Interviewer: The target is shikimate kinase from a Calditrichota bacterium.

Target sequence: MKMKRVVLIGFRGVGKSTLAKTLAARLSVPLISTDAQIEAVTGMPISQFVAANGWPKFREIEQSVIAGLPVNEPAVIDCGGGVIENPENMRHLAKHSLIVWVDCEMRLIYQRLSATGDRPLLNEADLQKDIESNYNRRLPLYRQYAQLKVDTTETAPELLAETIIRQLNISDL

Starting minibinder sequence: QPSEEEEEELRKLRQRMRLIIRIIRNIIENIIDRARSGGGGITRKDIDMLILLMELLEEVVREIRKVLRRR

Computed backbone of the complex, before any changes:
């Protein structure tokens, strides 16, 4: 039986992509970014796609990309922060997978997102409220779907990857 | 016109086409597996996903044709 996929979920700005790269390298498996696959199938950046087509259309493409992910091959799957909002996505992702919630303290999320200027242009106060609102709304969903939580606040990606690998090995025994 | 730029554009379009086809194939395989496991046949949601992916594929084919006509 082939090793389970590792599915990373978590809010934008938590350091999930860095952990995903480290983990995929340690396991010697492909790294699949669902956001990158969406950009590949649409031929444009997500921000451009959403501006032209709206969020509902983006969620349809996201669902199609996830429904088409290989299930029986080892991989690290790095998901977009909103993936958990559609239960159908999570049903597909749960097949032969260890689902890991990657989190960190809100102050770091805010710090990283305010520095990038990514997505809609909001002033500092409105940006912070938007981040807090979306984080708090999504928090119970991350908790609901995850089998393991890791926190990037003060722990290096290498140590978090080791924790995930230990959990993966336990589930294979 | 630089043929190296056109070759890179075509390479990216072909990669995009191959990815869309792989996603379609995997969705179809999942439908078949579900049916074999007693989970029911093709659903409206399955059809909607496939139609969406076919529309994206048609767009890529049109872009490939444009590049080939310039050559």
């Amino acid at each position: 039986m082939k090793m389970k996929r590792v599915v990373l979920i978590g809010f934008r700005g938590v350091g999930k992509s860095t952990l995903a790269k480290t983990l995929a390298a340690r396991l010697s498996v492909p790294l699949i970014s669902t956001d990158a696959q969406i950009e590949a199938v649409t031929g444009m950046p997500i921000s451009q796609f959403v501006a032209a087509n709206g969020w509902p259309k983006f969620r349809e493409i996201e669902q199609s990309v996830i429904a088409g992910l290989p299930v029986n091959e080892p991989a690290v799957i790095d998901c977009g922060g909103g993936v958990i909002e559609n239960p159908e996505n999570m049903r597909h992702l749960a097949k032969h997978s260890l689902i890991v919630w990657v989190d960190c303290e809100m102050r770091l999320i805010y710090q990283r997102l305010s520095a990038t200027g990514d997505r809609p242009l909001l002033n500092e106060a409105d940006l912070q409220k938007d981040i807090e609102s979306n984080y708090n709304r999504r928090l119970p969903l991350y908790r609901q779907y995850a089998q393991l939580k890791v926190d990037t606040t003060e722990t290096a990606p290498e140590l978090l990857a080791e924790t995930i690998i230990r959990q993966l090995n336990i589930s294979d025994l | 016109q630089p043929s190296e730029e056109e070759e890179e554009e075509l390479r990216k379009l072909r990669q995009r086409m191959r990815l869309i086809i792989r996603i379609i194939r995997n969705i179809i395989e999942n439908i078949i597996d579900r049916a074999r496991s007693g989970g029911g046949g093709i659903t409206r949601k399955d059809i909607d996903m496939l139609i969406l992916l076919m529309e994206l594929l048609e767009e890529v084919v049109r872009e490939i044709r444009k590049v080939l006509r310039r050559r």

Designer: All the structures and binding effects discussed here are predicted by computer, not measured in a laboratory.

Interviewer: The first step changes the binder's arginine 16 to glutamine and asparagine 30 to leucine. What happens?

Designer: The design ranks far lower, so the starting sequence remains our template. In the first helix, Arg16 hydrogen-bonds to the backbone of target Val41 and Thr42 and lies against both and Gly43. The shorter glutamine keeps only the Val41 bond. Leu30 cannot make asparagine's bond to the target's Ala67 backbone, and binder Ile27 and Met49 also lose touch with Ala67. Either mutation could be responsible.

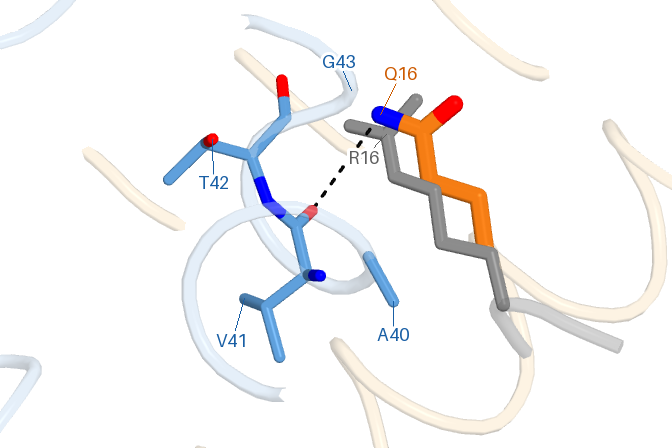
Arginine 16 to glutamine beside target Val41, Thr42 and Gly43, with the old side chain gray, the new one orange and target residues blue. Throughout, dashed lines are the polar contacts of just the one model drawn; only those that persist from model to model count as bonds in the text.

Interviewer: What about asparagine 30 to glutamine, with methionine 49 to alanine?

Designer: That scores about level with the template and is not kept. Gln30 trades the Ala67 bond for bonds to target His92 and the Leu69 backbone. In the second helix, Met49 covers target Gln63, Ser64 and Ala67, while alanine reaches only Ser64. Gains and losses may cancel.

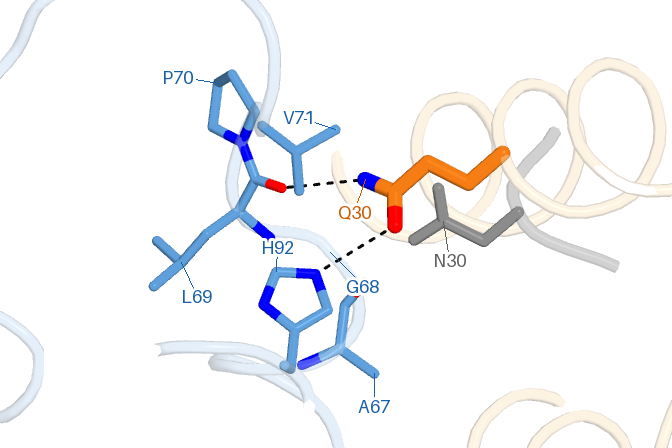
Asparagine 30 to glutamine, with target Ala67, Leu69 and His92.

Interviewer: And isoleucine 23 to arginine, with glutamate 63 to lysine?

Designer: The binder is much less likely to bind, by the model, which cannot place it reliably. Ile23 rests against target Val65, whereas the binder's Glu63 has no lasting contact. A charge on that nonpolar patch is a plausible cause, though the mutations are not separated.

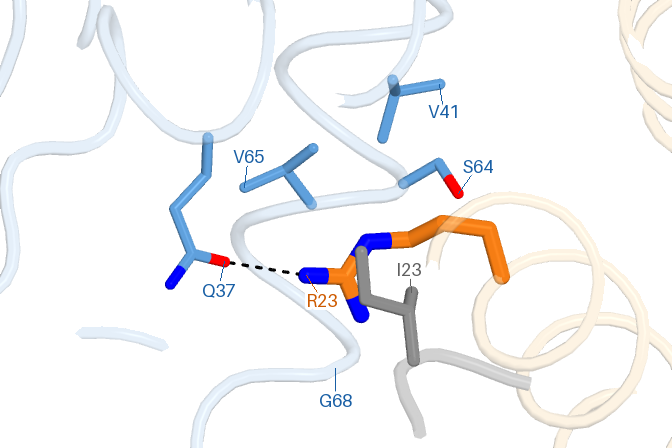
Isoleucine 23 to arginine, with target Val41, Ser64, Val65 and Gly68.

Interviewer: How do arginine 16 to isoleucine and isoleucine 27 to valine fare?

Designer: They score far below the template. Ile16 touches target Ala40, but its side chain cannot form arginine's hydrogen bonds. The smaller Val27 leaves target Ala67 and only grazes Glu60 and Ser64. The whole binder shifts, and its Asn26 loses a bond to the target's Gly68 backbone.

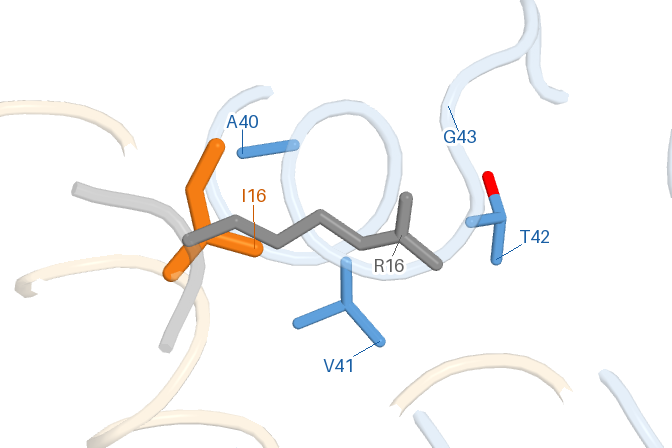
Arginine 16 to isoleucine, with target Ala40, Val41, Thr42 and Gly43.

Interviewer: What does leucine 56 to proline do?

Designer: It is expected to reduce affinity. Leu56, in the second helix, just brushes target Val41. Proline sits against it more fully, while binder Arg16 loses its nonpolar contact there and gains a bond to the target's Ala40 backbone. Proline lacks the backbone hydrogen a helix needs, so strain may outweigh the new contacts.

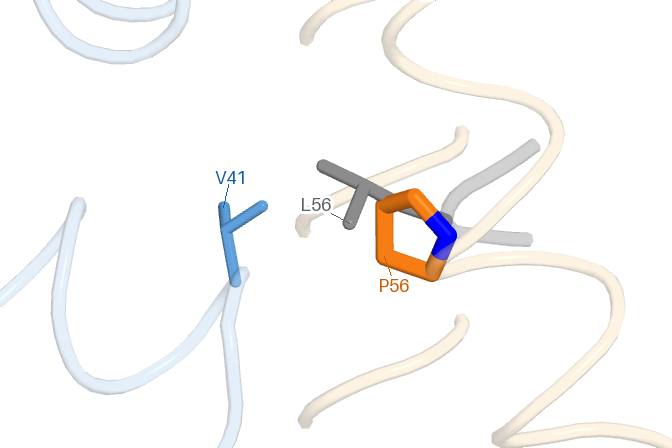
Leucine 56 to proline, beside target Val41.

Interviewer: Suppose we change arginine 16 to asparagine and isoleucine 27 to phenylalanine.

Designer: The result is far inferior by the score. The model finds no dependable binding arrangement, so there are no new contacts to read. Asparagine may be too short for arginine's backbone bonds, and phenylalanine may be too bulky beside target Ala67.

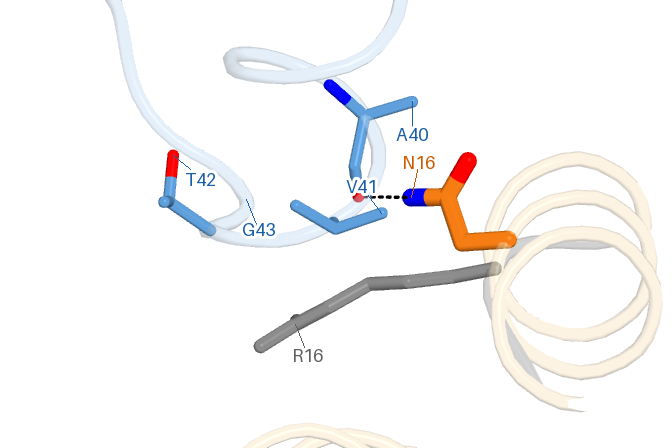
Arginine 16 to asparagine, with target Ala40, Val41, Thr42 and Gly43.

Interviewer: And leucine 19 to phenylalanine?

Designer: It ranks far lower. Leu19, in the first helix, fits against target Ala40 and Val41, and with phenylalanine the binder's placement becomes uncertain. Both side chains are hydrophobic, so the trouble is probably the ring's size or shape.

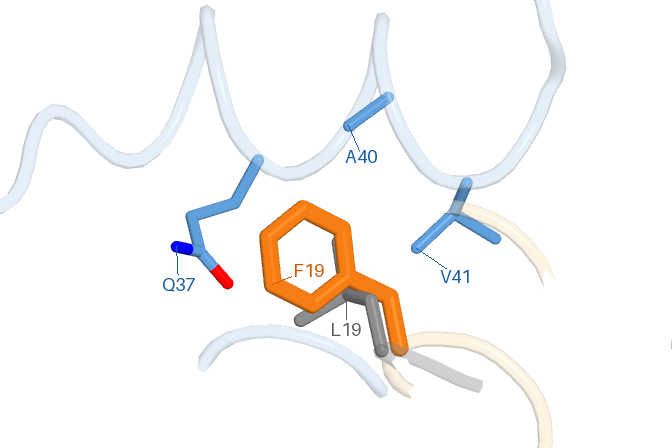
Leucine 19 to phenylalanine, with target Gln37, Ala40 and Val41.

Interviewer: Next come methionine 49 to asparagine and isoleucine 51 to arginine.

Designer: This design is more likely to bind, by the model, and becomes the template. Asn49 covers less surface than methionine but hydrogen-bonds to target Ser64, whose hydroxyl suits a polar partner. Position 51 has no lasting target contact before or after. Binder Asn30 gains a bond to the target's Leu69 backbone, although binder Arg34 comes near the like-charged target Lys95. The credit belongs to the pair.

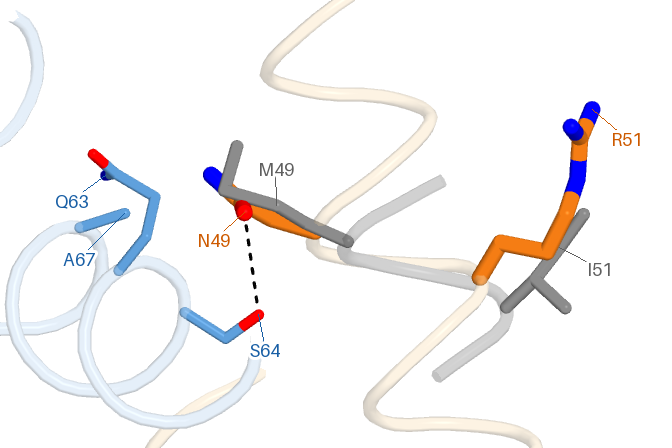
Methionine 49 to asparagine and isoleucine 51 to arginine, with target Gln63, Ser64 and Ala67.

Interviewer: What follows from isoleucine 20 to glutamate and lysine 45 to phenylalanine?

Designer: The pair scores below the new template. Glu20 still meets target Val41, but puts a charge against a nonpolar side chain. Lys45, in the second helix, touches target Gln63 and Glu88; phenylalanine keeps only Glu88 and cannot complement its charge. Binder Arg16 also loses its bond to target Thr42. Any of these could contribute.

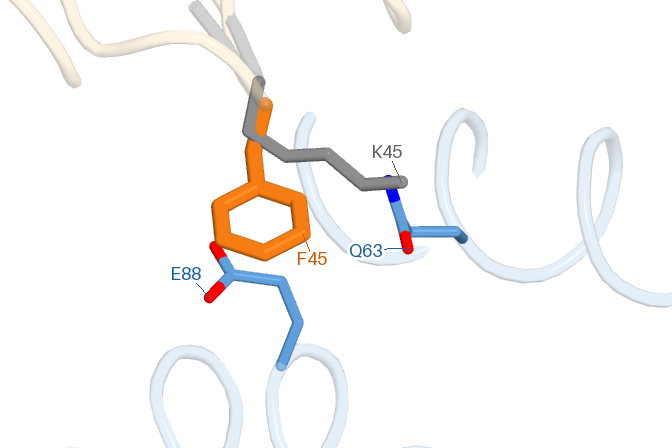
Lysine 45 to phenylalanine, with target Gln63 and Glu88.

Interviewer: How about asparagine 26 to leucine?

Designer: That is expected to reduce affinity sharply. Leucine still lies against target Gly68, but loses asparagine's hydrogen bond to its backbone, and binder Ile23 parts from target Val65. Since only one residue changes, this suggests that the polar bond matters more than simply filling the space.

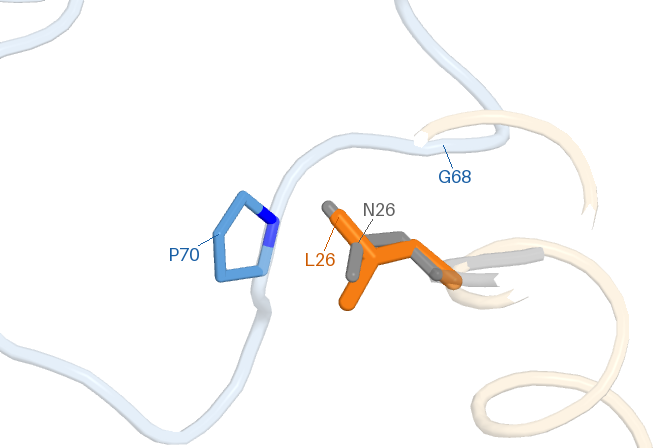
Asparagine 26 to leucine, with target Gly68 and Pro70.

Interviewer: And arginine 69 to alanine?

Designer: The ranking hardly moves, and the template stands. Near the end of the second helix, neither side chain makes a lasting target contact, which probably explains the indifference.

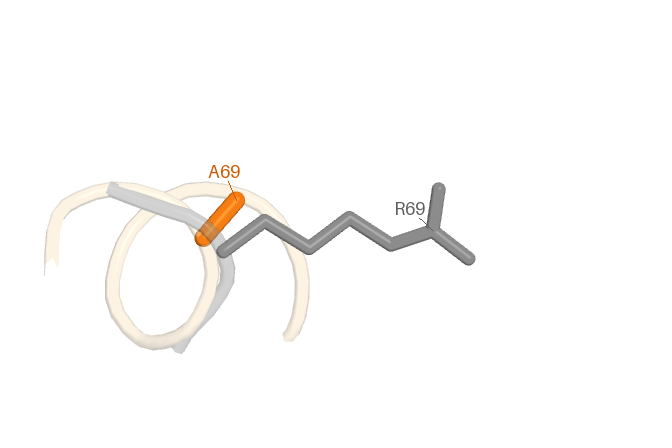
Arginine 69 to alanine, with no target residue close enough to draw.

Interviewer: What happens with arginine 22 to glutamine?

Designer: It scores about the same and is left out. Arg22, in the first helix, only skims target Gln37, and glutamine gives up that contact. Binder Lys45 also leaves target Gln63. Neither contact seems to count for much.

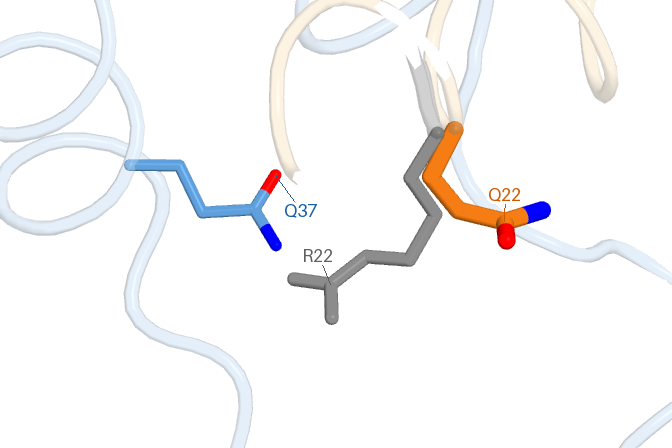
Arginine 22 to glutamine, near target Gln37.

Interviewer: And leucine 52 to asparagine?

Designer: It is superior by the score, and the template takes it. Leu52, in the second helix, rests on target Glu60 and Ile61. Asparagine keeps the Ile61 contact and adds a hydrogen bond to Ser64. The backbone of binder Asn49 now bonds to that serine too, and binder Leu56 settles against target Val41. The area around Ser64 appears to reward a small polar partner.

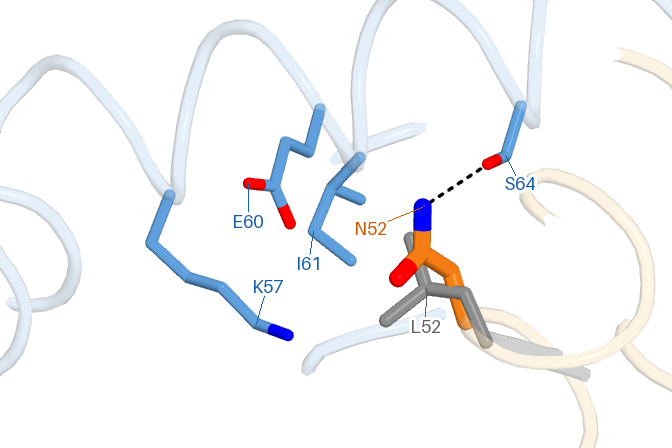
Leucine 52 to asparagine, with target Glu60, Ile61 and Ser64.

Interviewer: Does arginine 36 to aspartate make a difference?

Designer: It is about as likely to bind, by the model, so we keep Arg36. Neither residue engages the target steadily from this spot in the first helix. The bond from the binder's Asn49 backbone to target Ser64 disappears at no evident cost, so that bond may be dispensable.

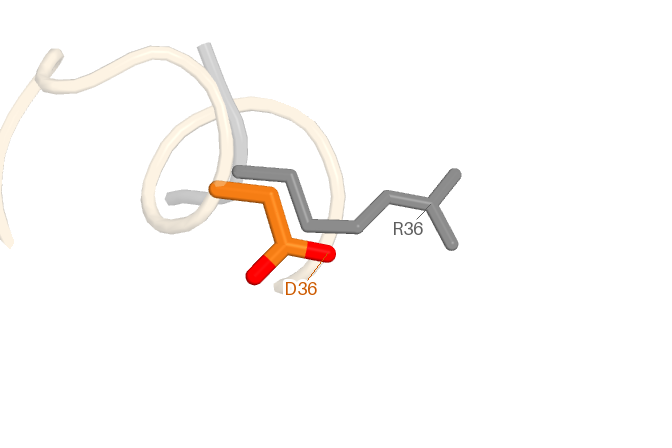
Arginine 36 to aspartate, with no target residue close enough to draw.

Interviewer: What about isoleucine 27 to leucine, with arginine 34 to glutamate?

Designer: Together they rank higher, and both enter the template. Leu27 preserves the contact with target Ala67. Arg34 has no steady partner, but glutamate forms salt bridges with target Arg91 and Lys95. Binder Ile23 also gains contact with target Gly68, and binder Asn30 with target Val71. Matching the charge is an appealing explanation, though leucine may contribute too.

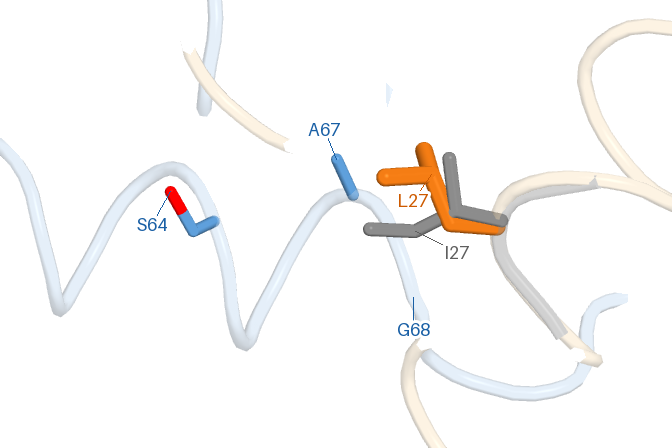
Isoleucine 27 to leucine, with target Ser64, Ala67 and Gly68.

Interviewer: And arginine 16 to asparagine, with glutamate 34 to leucine?

Designer: That scores below the template and is dropped. Asn16 bonds to the target's Ala40 backbone instead of Val41 and Thr42, while binder Leu19 moves from target Ala40 to Gln37. Leu34 loses both salt bridges and scarcely reaches target Lys95. Two sets of polar contacts go at once, so their costs cannot be separated.

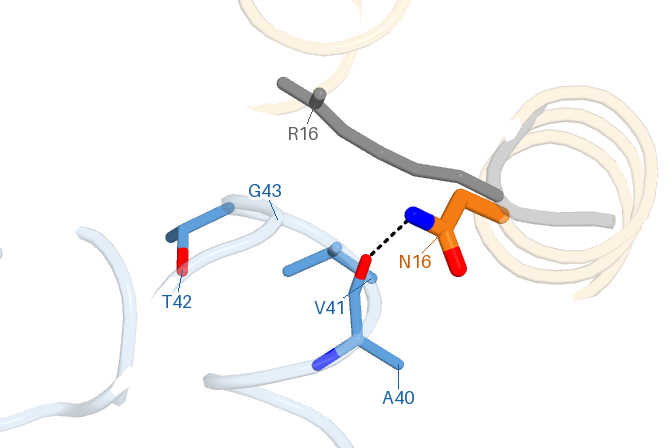
Arginine 16 to asparagine, with target Ala40, Val41, Thr42 and Gly43.

Interviewer: Which design comes out best overall?

Designer: The one carrying isoleucine 27 to leucine, arginine 34 to glutamate, methionine 49 to asparagine, isoleucine 51 to arginine and leucine 52 to asparagine. It ranks far higher than the start, and its interface is predicted with confidence.

Final sequence: QPSEEEEEELRKLRQRMRLIIRIIRNLIENIIDEARSGGGGITRKDIDNLRNLMELLEEVVREIRKVLRRR

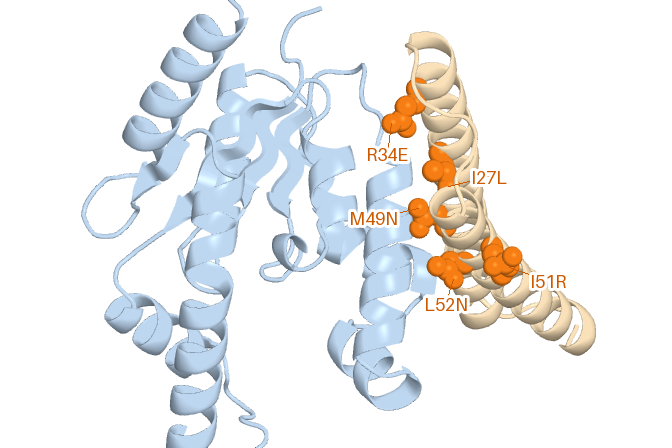
The final complex, with the target pale blue, the binder pale orange and side chains that differ from the start as orange spheres.

Interviewer: So what does this target want from a binder?

Designer: The predictions favor hydrophobic contacts flanked by hydrogen bonds. Binder Leu19, Ile20 and Leu56 gather around target Val41, while Ile23 and Leu27 cover target Val65, Gly68 and Ala67. Medium-sized aliphatic side chains suit these places.

The target's backbone takes hydrogen bonds from binder Arg16 at Val41 and Thr42, from Asn26 at Gly68, and from Asn30 at Ala67 and Leu69. Every design replacing Arg16 ranks lower, though each carries a second mutation. Target Ser64 is well served by asparagines at binder positions 49 and 52. The best design also sets Glu34 against target Arg91 and Lys95, Glu55 against target Lys57, and Lys45 beside target Glu88.

The predictions argue against phenylalanine at binder position 19, leucine at 26 and proline at 56. With less certainty, since the mutations come in pairs, they disfavor charges at 20 and 23 and an aromatic ring at 27 or 45. Positions 22, 36 and 69 tolerate the substitutions tried, with little gained or lost.